# Substitutions in an antibody against a bacterial nucleotidyl transferase domain

Target sequence: MKMPRPSTLLKRNRKFIHQLAEKYRVRNPRVFGSIAAGTDTEESDIDILVDETPETTFFKLGGLQIELEERLGVKVDVCTPGDLPEKFRQDVINRAIAI

Starting antibody Fv: VH: EVQLVQSGAEVKKPGASVKVSCKASGYDIDEYLGHWVRQAPGQGLEWIGYIWPLFDATTYRRKFQGRVTMTADTSTSTVYMELSSLRSEDTAVYYCARLLYGSHAFAYWGQGTLVTVSS VL: DVQVTQSPSSLSASVGDRVTITCRSSQSLSFKGVSNDASWYLHKPGKAPQLLIYETSNRASGVPDRFSGSGSGTDFTLTISSLQPEDFATYYCQQYSFSPWTFGQGTKVEIK

A model of the two together, with the target as the first chain:
Amino acid sequence: MKMPRPSTLLKRNRKFIHQLAEKYRVRNPRVFGSIAAGTDTEESDIDILVDETPETTFFKLGGLQIELEERLGVKVDVCTPGDLPEKFRQDVINRAIAI
Amino acid sequence: EVQLVQSGAEVKKPGASVKVSCKASGYDIDEYLGHWVRQAPGQGLEWIGYIWPLFDATTYRRKFQGRVTMTADTSTSTVYMELSSLRSEDTAVYYCARLLYGSHAFAYWGQGTLVTVSS
Amino acid sequence: DVQVTQSPSSLSASVGDRVTITCRSSQSLSFKGVSNDASWYLHKPGKAPQLLIYETSNRASGVPDRFSGSGSGTDFTLTISSLQPEDFATYYCQQYSFSPWTFGQGTKVEIK
């Protein structure tokens, strides 16, 4: 079977992604990168932006990323605003699409 | 084959609003950004913003924020752009456009809609 | 917002001339699936813009091979190797450096 575009895959798994965000104690999962630009293809990665909470750790972000990759079957990068280059951080945040 | 067909020309007074339609055929409008670009007389192309119906997401160029609203009706395969509080400098040809698959380039364009704002 | 500047803003040329148009952005972005490339459009009054070049150097379907694109980073070039009568138009570059989609101010190519 043909793999769906990552944008379609995200839409189909919206509930699961929110459940994982809660499990890993992060908020406001959004997509950026090629998906937010509307240019994703079947070979594109998924770039997810989350807001930290006081309970956020490097290990929790890594766990979230691994579990998303396992469920979705595509490479996933999980970032916080602080991981974004300062020069265009606000532009990325402003154009990210809520999941 | 992809086609984008826009509504007809409009003449408006300053302070009014205009709503331009773009009916798409040959693809599912949920899967692609519906972009809008304009060109005022004697000026270059100016990107206005887009709507992505799949995510119910919109992004507008900062100068249009607060005056532009983009919507979509998937049942009629139509996207809309509404521009309010019109000024004479909003006189332009307005185009809807769609990206080439997997690219940032605008491969498909509507025929354009002339909006004239005059007192 | 990123600024995109074309050079020259206008030029006069004869059929058969080689024409080069440049496009420069104020900055280049490469981060997690966002990268800079350029596209080029031909635009004539009363007609919709026509895509010529996408992803810096790829000709769009039906575009003659006298049109070529090159460049990287912030600097991109459109070349018309031998100008034809139908090529007198305004040319726009568009770089996807960031959002919003940013067009250059245009280059008008006029008959000498």

The target is a bacterial polymerase nucleotidyl transferase domain-containing protein. Binder residues carry the prefix H: (heavy chain) or L: (light chain), target residues have no prefix, and numbering is sequential along each chain. All structures and binding effects here are computed, not measured.

The site spans helices and loops. The heavy chain meets the N-terminal region around R5, S7 and K11, the stretch from I35 to E42, and I97. The light chain reaches F32, A37, the acidic D77, the nonpolar group L84, P85 and F88, and the basic R95. Each trial alters the incumbent, the best design so far.

## Trial 1: H:G102F

Would H:G102F disrupt binding to the target?

Result: Yes, predicted binding is severely disrupted. H:G102 in CDR-H3 only grazes T39 and T41, and with phenylalanine the antibody cannot be placed reliably. The loop may need glycine's small size or backbone freedom. The starting design stays.

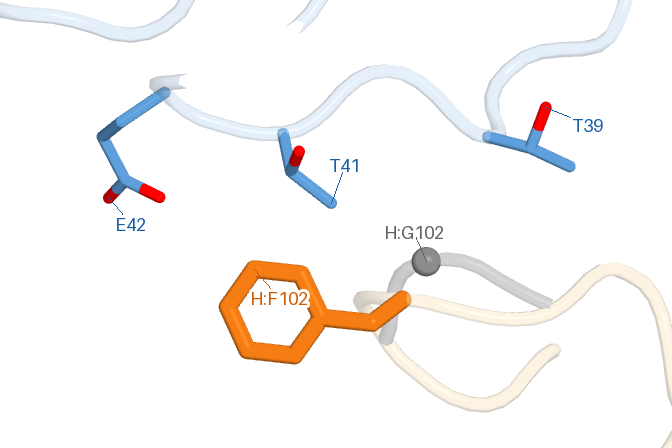
H:G102F is laid onto the earlier pose near T39, T41 and E42, with the old side chain gray, the new one orange and target residues blue. Only one of the repeated predictions is pictured each time, with dashes for its possible hydrogen bonds; the text follows the consensus of the predictions, so the two can differ.

## Trial 2: H:G102S/H:H104Y

Does H:G102S/H:H104Y lose or gain affinity relative to the incumbent?

Result: It loses a great deal of predicted affinity and is dropped. H:H104 rests against T39, with H:G102 close by, but the variant has no dependable binding mode. Either the lost glycine or the larger ring could upset CDR-H3.

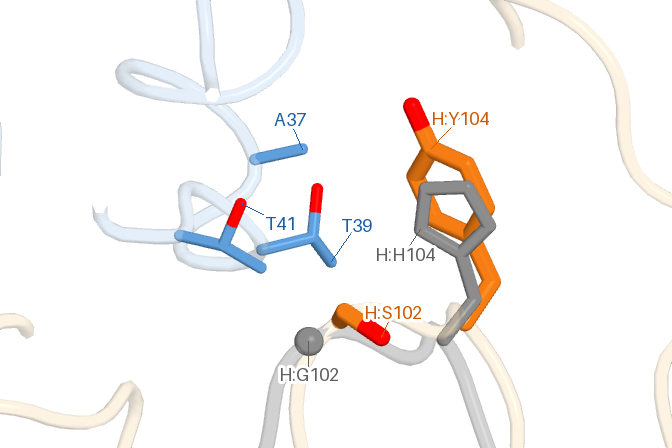
H:G102S/H:H104Y is shown with A37, T39 and T41.

## Trial 3: H:Y32K

What is the verdict on H:Y32K: tighter, looser or the same binding?

Result: Much looser, by prediction, so the incumbent stands. H:Y32 in CDR-H1 merely brushes R5, yet lysine leaves the complex uncertain. A positive charge near arginine may be unfavorable, or the ring may support its own loop.

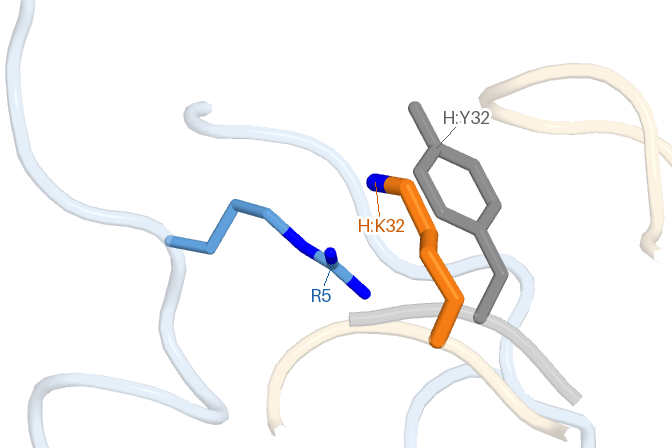
H:Y32K is shown beside R5.

## Trial 4: H:L33P/L:S99L

If H:L33P/L:S99L were adopted, would it be worth keeping for binding?

Result: Yes, predicted binding improves, and this becomes the incumbent. H:P33 sits against G38 as the leucine did. In CDR-L3, L:L99 keeps the backbone hydrogen bond to R95 and adds packing against D91. Elsewhere, H:Y101 loses contact with R5, and L:K32 with target F32. Leucine may bury more surface and proline may stiffen CDR-H1, but their contributions cannot be separated.

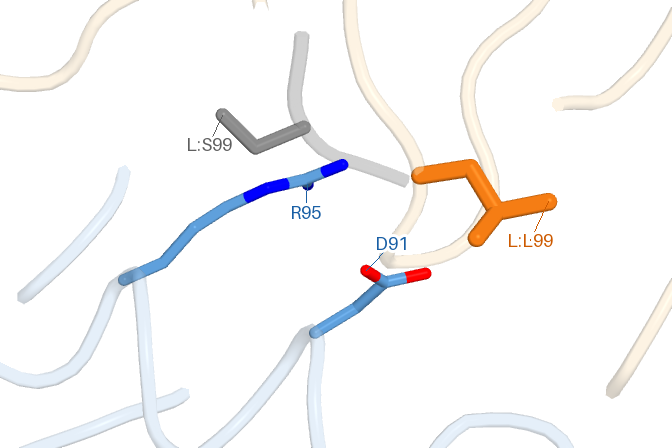
L:S99L is shown with D91 and R95.

## Trial 5: H:G102H/L:L99Q

True or false: H:G102H/L:L99Q makes the antibody a weaker binder.

Result: True, it is predicted to be far weaker and is discarded. H:H102 packs against T41, which glycine only skims. L:Q99 gives up the D91 packing and the hydrogen bond, keeping just a faint touch on R95. Contacts of H:F55 with L10, L:F98 with F88 and L:P100 with R95 also vanish. Either substitution could be shifting the whole interface.

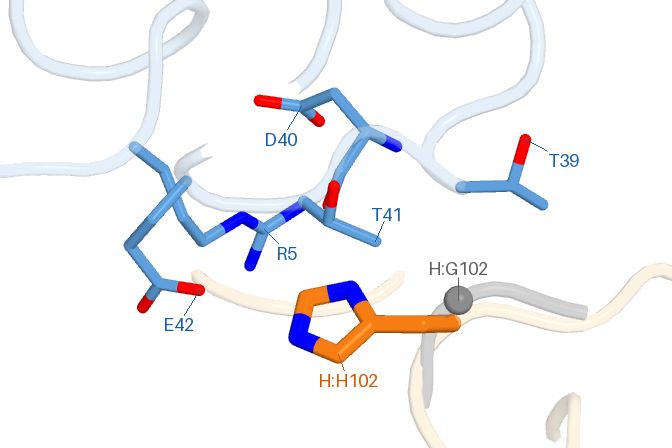
H:G102H is shown with R5, T39, D40, T41 and E42.

## Trial 6: H:L54Y/H:F55V

Would H:L54Y/H:F55V disrupt binding?

Result: Yes, modelled binding suffers greatly, and the incumbent stays. In CDR-H2, H:L54 lies against S7 and K11, with a backbone hydrogen bond to K11, while H:F55 nestles among S7, L10, I35 and I97. The variant finds no convincing placement. Valine may underfill this largely nonpolar patch, or tyrosine may crowd its edge.

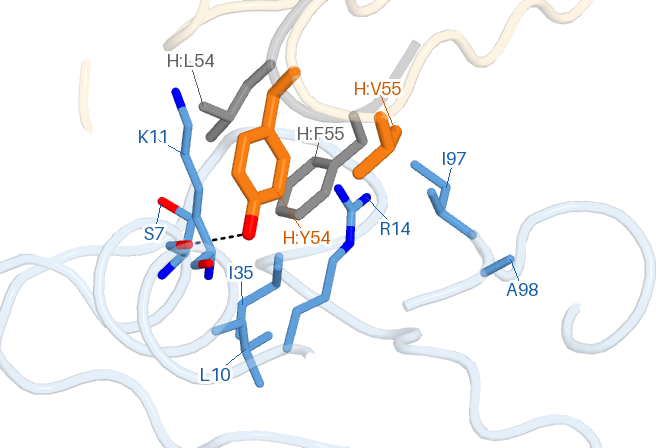
H:L54Y/H:F55V is shown with target residues including S7, L10, K11, I35 and I97.

## Trial 7: L:F31I

Does L:F31I gain or lose affinity against the incumbent?

Result: It loses predicted affinity sharply and is set aside. L:F31 in CDR-L1 fits against target F32, L84, P85 and F88, whereas isoleucine yields no trustworthy complex. Both side chains are hydrophobic, so the ring's reach and flat shape probably matter.

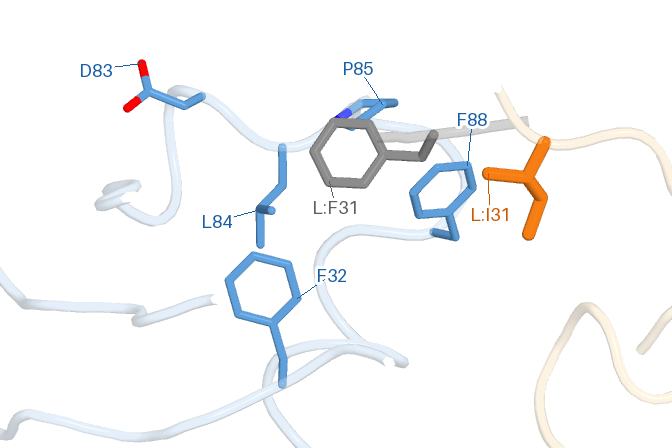
L:F31I is laid onto the earlier pose beside target F32, D83, L84, P85 and F88.

## Trial 8: H:Y32F/H:W52Y

Is binding tighter, looser or the same with H:Y32F/H:W52Y?

Result: Tighter, as computed, and both substitutions join the incumbent. H:F32 brushes R5 just as tyrosine did. H:W52 contacts S7, I35, G38 and I97, while the smaller H:Y52 keeps only G38. Meanwhile, H:Y101 regains R5. These contacts do not readily explain the gain, though a smaller ring might let neighboring loops settle better.

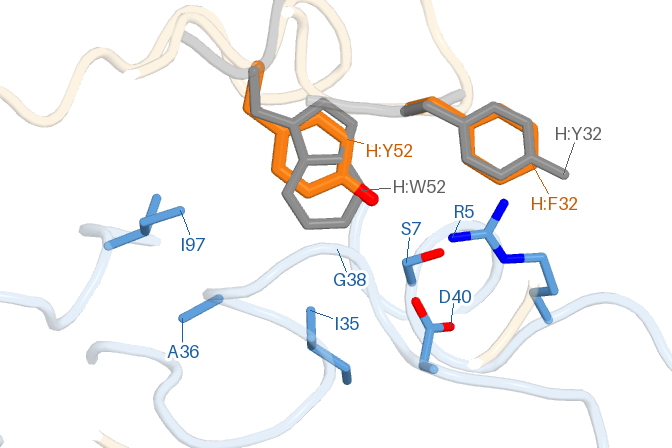
H:Y32F/H:W52Y is shown with target residues including R5, S7, I35, G38 and I97.

## Trial 9: H:F55V/L:K32H

Would H:F55V/L:K32H be worth keeping for binding purposes?

Result: No, predicted binding declines steeply, so neither is kept. In the incumbent, H:F55 covers S7, L10, I35 and I97, and L:K32 forms a salt bridge with D77. The variant's position on the target is unresolved. Valine offers less nonpolar surface, and histidine is shorter than lysine and mostly neutral, so either could be responsible.

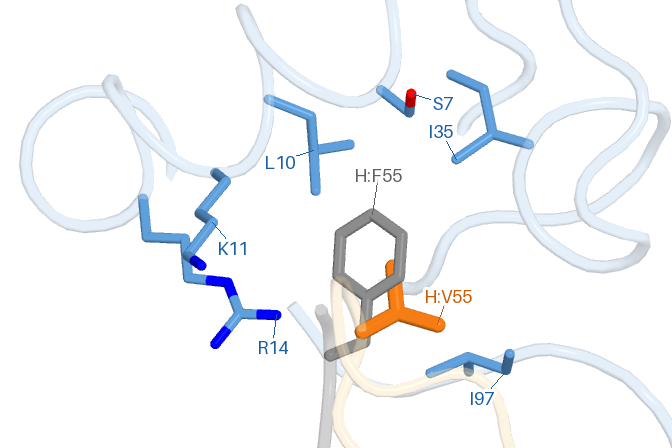
H:F55V is shown with S7, L10, K11, R14, I35 and I97.

## Trial 10: L:D37T

True or false: L:D37T weakens binding.

Result: True, predicted binding is weaker, and the aspartate stays. Neither residue contacts the target consistently, yet L:F31 loses target F32, L:P100 loses R95 and L:W101 loses A37. The effect looks indirect, perhaps because aspartate helps position the light-chain loops.

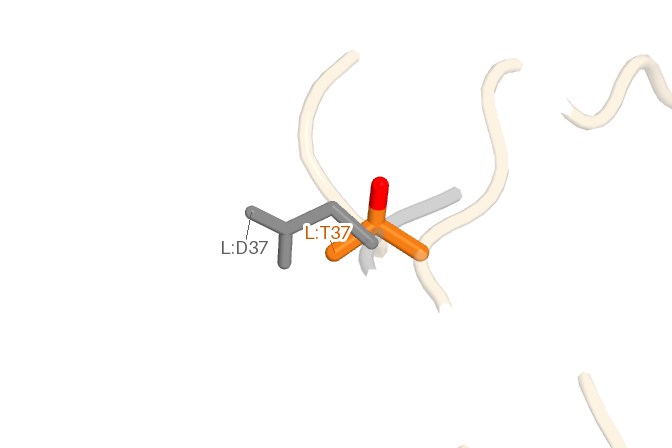
L:D37T is shown with no target residue near enough to draw.

## Trial 11: L:L29I

Would L:L29I disrupt binding to the target?

Result: No, predicted binding looks undisturbed, and without a gain the incumbent stays. Leucine and isoleucine both lean on F88, which suggests that this contact tolerates different aliphatic branching.

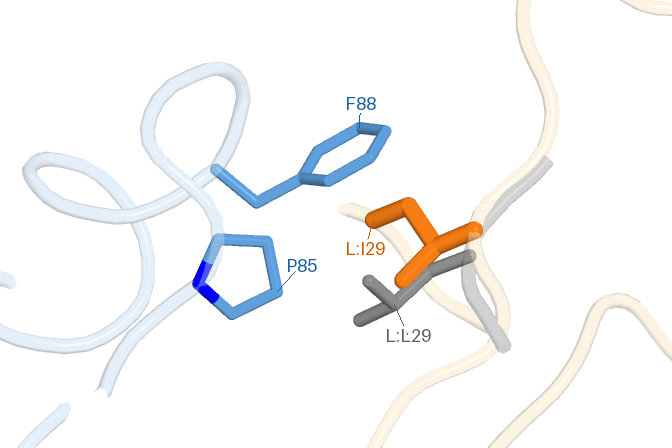
L:L29I is shown with P85 and F88.

## Trial 12: H:F32Y/L:L29V

Does H:F32Y/L:L29V lose or gain affinity?

Result: Neither, as predicted affinity is about the same, and the incumbent is retained. L:V29 still reaches F88. The restored H:Y32 makes no lasting target contact, and H:Y101 loses R5. This hints that H:W52Y matters more than H:Y32F in trial 8, although the accompanying valine prevents a clean comparison.

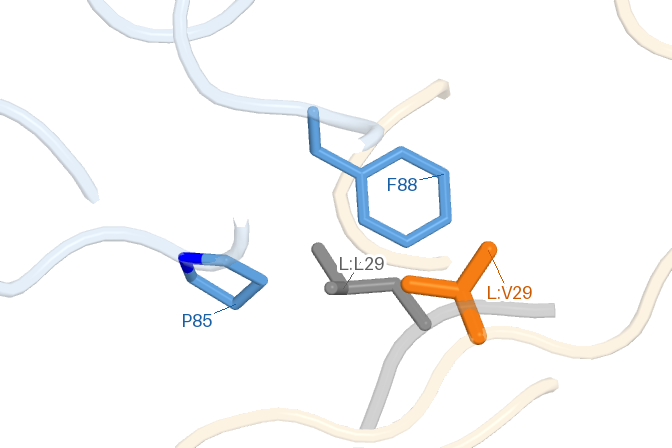
L:L29V is shown with P85 and F88.

## Trial 13: L:V34I

What is the verdict on L:V34I: tighter, looser or the same?

Result: About the same, by prediction, so valine stays. Although L:V34 meets G33 in the starting design, it has no stable target contact in the incumbent. Isoleucine makes none either, so its extra carbon probably has nothing to engage.

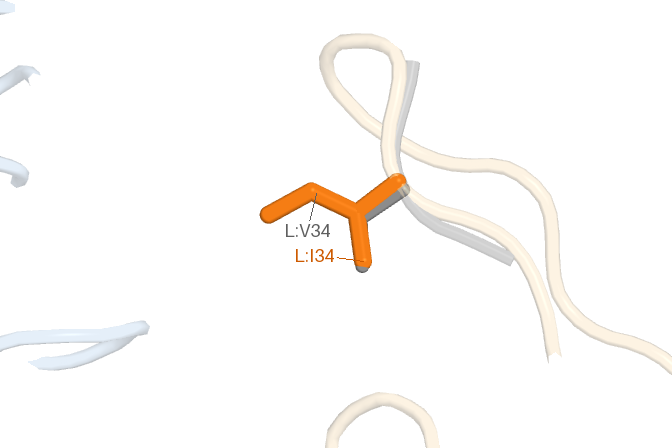
L:V34I is shown with no target residue within drawing range.

## Trial 14: H:Y101H

If H:Y101H were adopted, would it be worth keeping?

Result: No, computed binding falls a long way, and tyrosine stays. H:Y101 in CDR-H3 lies against R5 and T41 and hydrogen-bonds to E42, while histidine retains only T41. H:H104 picks up A37, but L:L29 loses F88, and L:F31 loses target F32 and L84. Histidine is probably too short to stand in for the tyrosine hydroxyl.

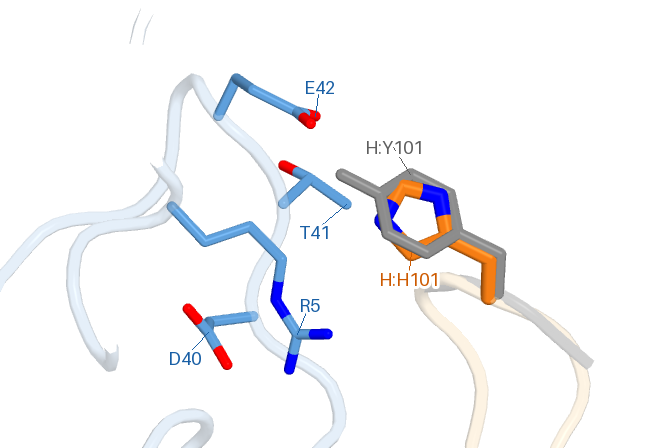
H:Y101H is shown with R5, D40, T41 and E42.

## Trial 15: H:F32R/L:F31A

True or false: H:F32R/L:F31A makes the antibody a weaker binder.

Result: True, it is expected to be much weaker and is rejected. No reliable complex emerges. Alanine removes the ring that meets target F32, L84 and P85, and arginine puts a positive charge where H:F32 grazes R5. Trials 7 and 3 make both plausible causes.

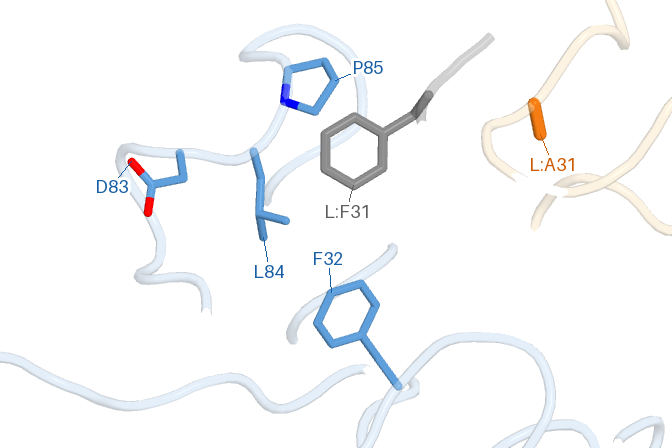
L:F31A is laid onto the earlier pose beside target F32, D83, L84 and P85.

## Trial 16: H:Y101L

Would H:Y101L disrupt binding?

Result: Yes, predicted binding is badly disrupted, and the incumbent holds. Leucine only skims R5 and D40, without tyrosine's T41 packing or E42 hydrogen bond. L:P100 also loses R95, and L:W101 loses A37. Together with the histidine variant, this suggests that the polar loop favors a long aromatic side chain with a hydrogen-bonding tip.

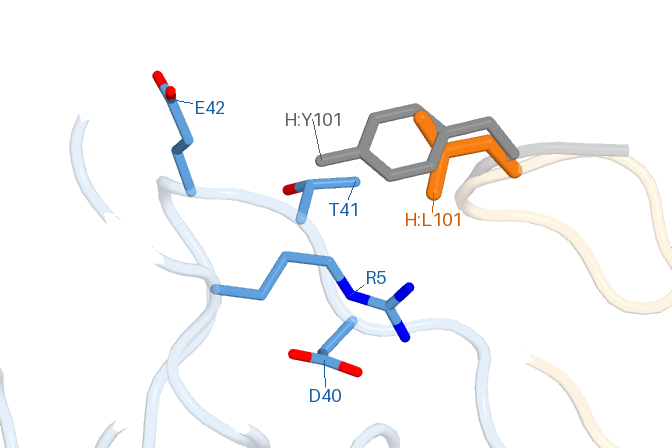
H:Y101L is shown with R5, D40, T41 and E42.

## Trial 17: L:P100E

Does L:P100E lose or gain affinity relative to the incumbent?

Result: It gains predicted affinity and becomes the incumbent. Where L:P100 in CDR-L3 simply rests against R95, glutamate forms a salt bridge with it. Packing also appears between L:K32 and target F32, L:Y96 and A37, and L:F98 and D91. Charge pairing is the likely reason, perhaps helped by releasing proline's backbone constraint.

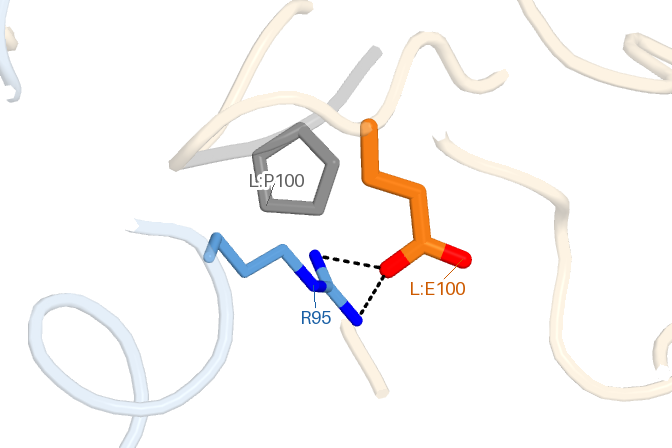
L:P100E is shown with R95.

## The resulting design

The best design combines H:Y32F/H:L33P/H:W52Y/L:S99L/L:P100E. It is predicted to bind far better than the start, with a confidently modelled interface.

Final sequence: VH: EVQLVQSGAEVKKPGASVKVSCKASGYDIDEFPGHWVRQAPGQGLEWIGYIYPLFDATTYRRKFQGRVTMTADTSTSTVYMELSSLRSEDTAVYYCARLLYGSHAFAYWGQGTLVTVSS VL: DVQVTQSPSSLSASVGDRVTITCRSSQSLSFKGVSNDASWYLHKPGKAPQLLIYETSNRASGVPDRFSGSGSGTDFTLTISSLQPEDFATYYCQQYSFLEWTFGQGTKVEIK

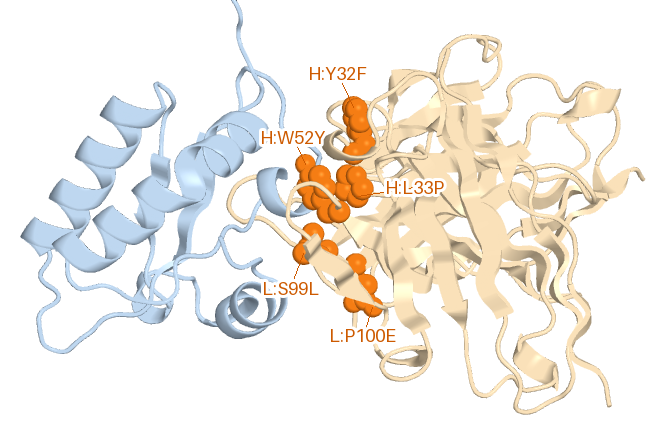
The whole final complex shows the target in pale blue and the binder in pale orange, with side chains that differ from the start as orange spheres.

## What this target wants from a binder

The predictions favor aromatic rings on the nonpolar patches: L:F31 against target F32, L84, P85 and F88, and probably H:F55 against L10, I35 and I97, although H:F55 is never changed alone. At the polar T41 and E42 loop, they favor tyrosine at H:101 beside glycine at H:102.

They also favor complementary charges, with L:E100 facing R95 and, less certainly, L:K32 facing D77. H:P33 and H:Y52 near G38 and L:L99 near R95 belong to improved designs, but each arrives with a partner substitution. There is latitude for leucine, isoleucine or valine at L:29, valine or isoleucine at L:34, and phenylalanine or tyrosine at H:32.

The predictions argue against shrinking the rings at L:31, H:55 or H:101, adding a side chain at H:102, or placing a positive charge at H:32 near R5. They also disfavor threonine in place of L:D37, a residue that seems to support the interface without steadily touching the target.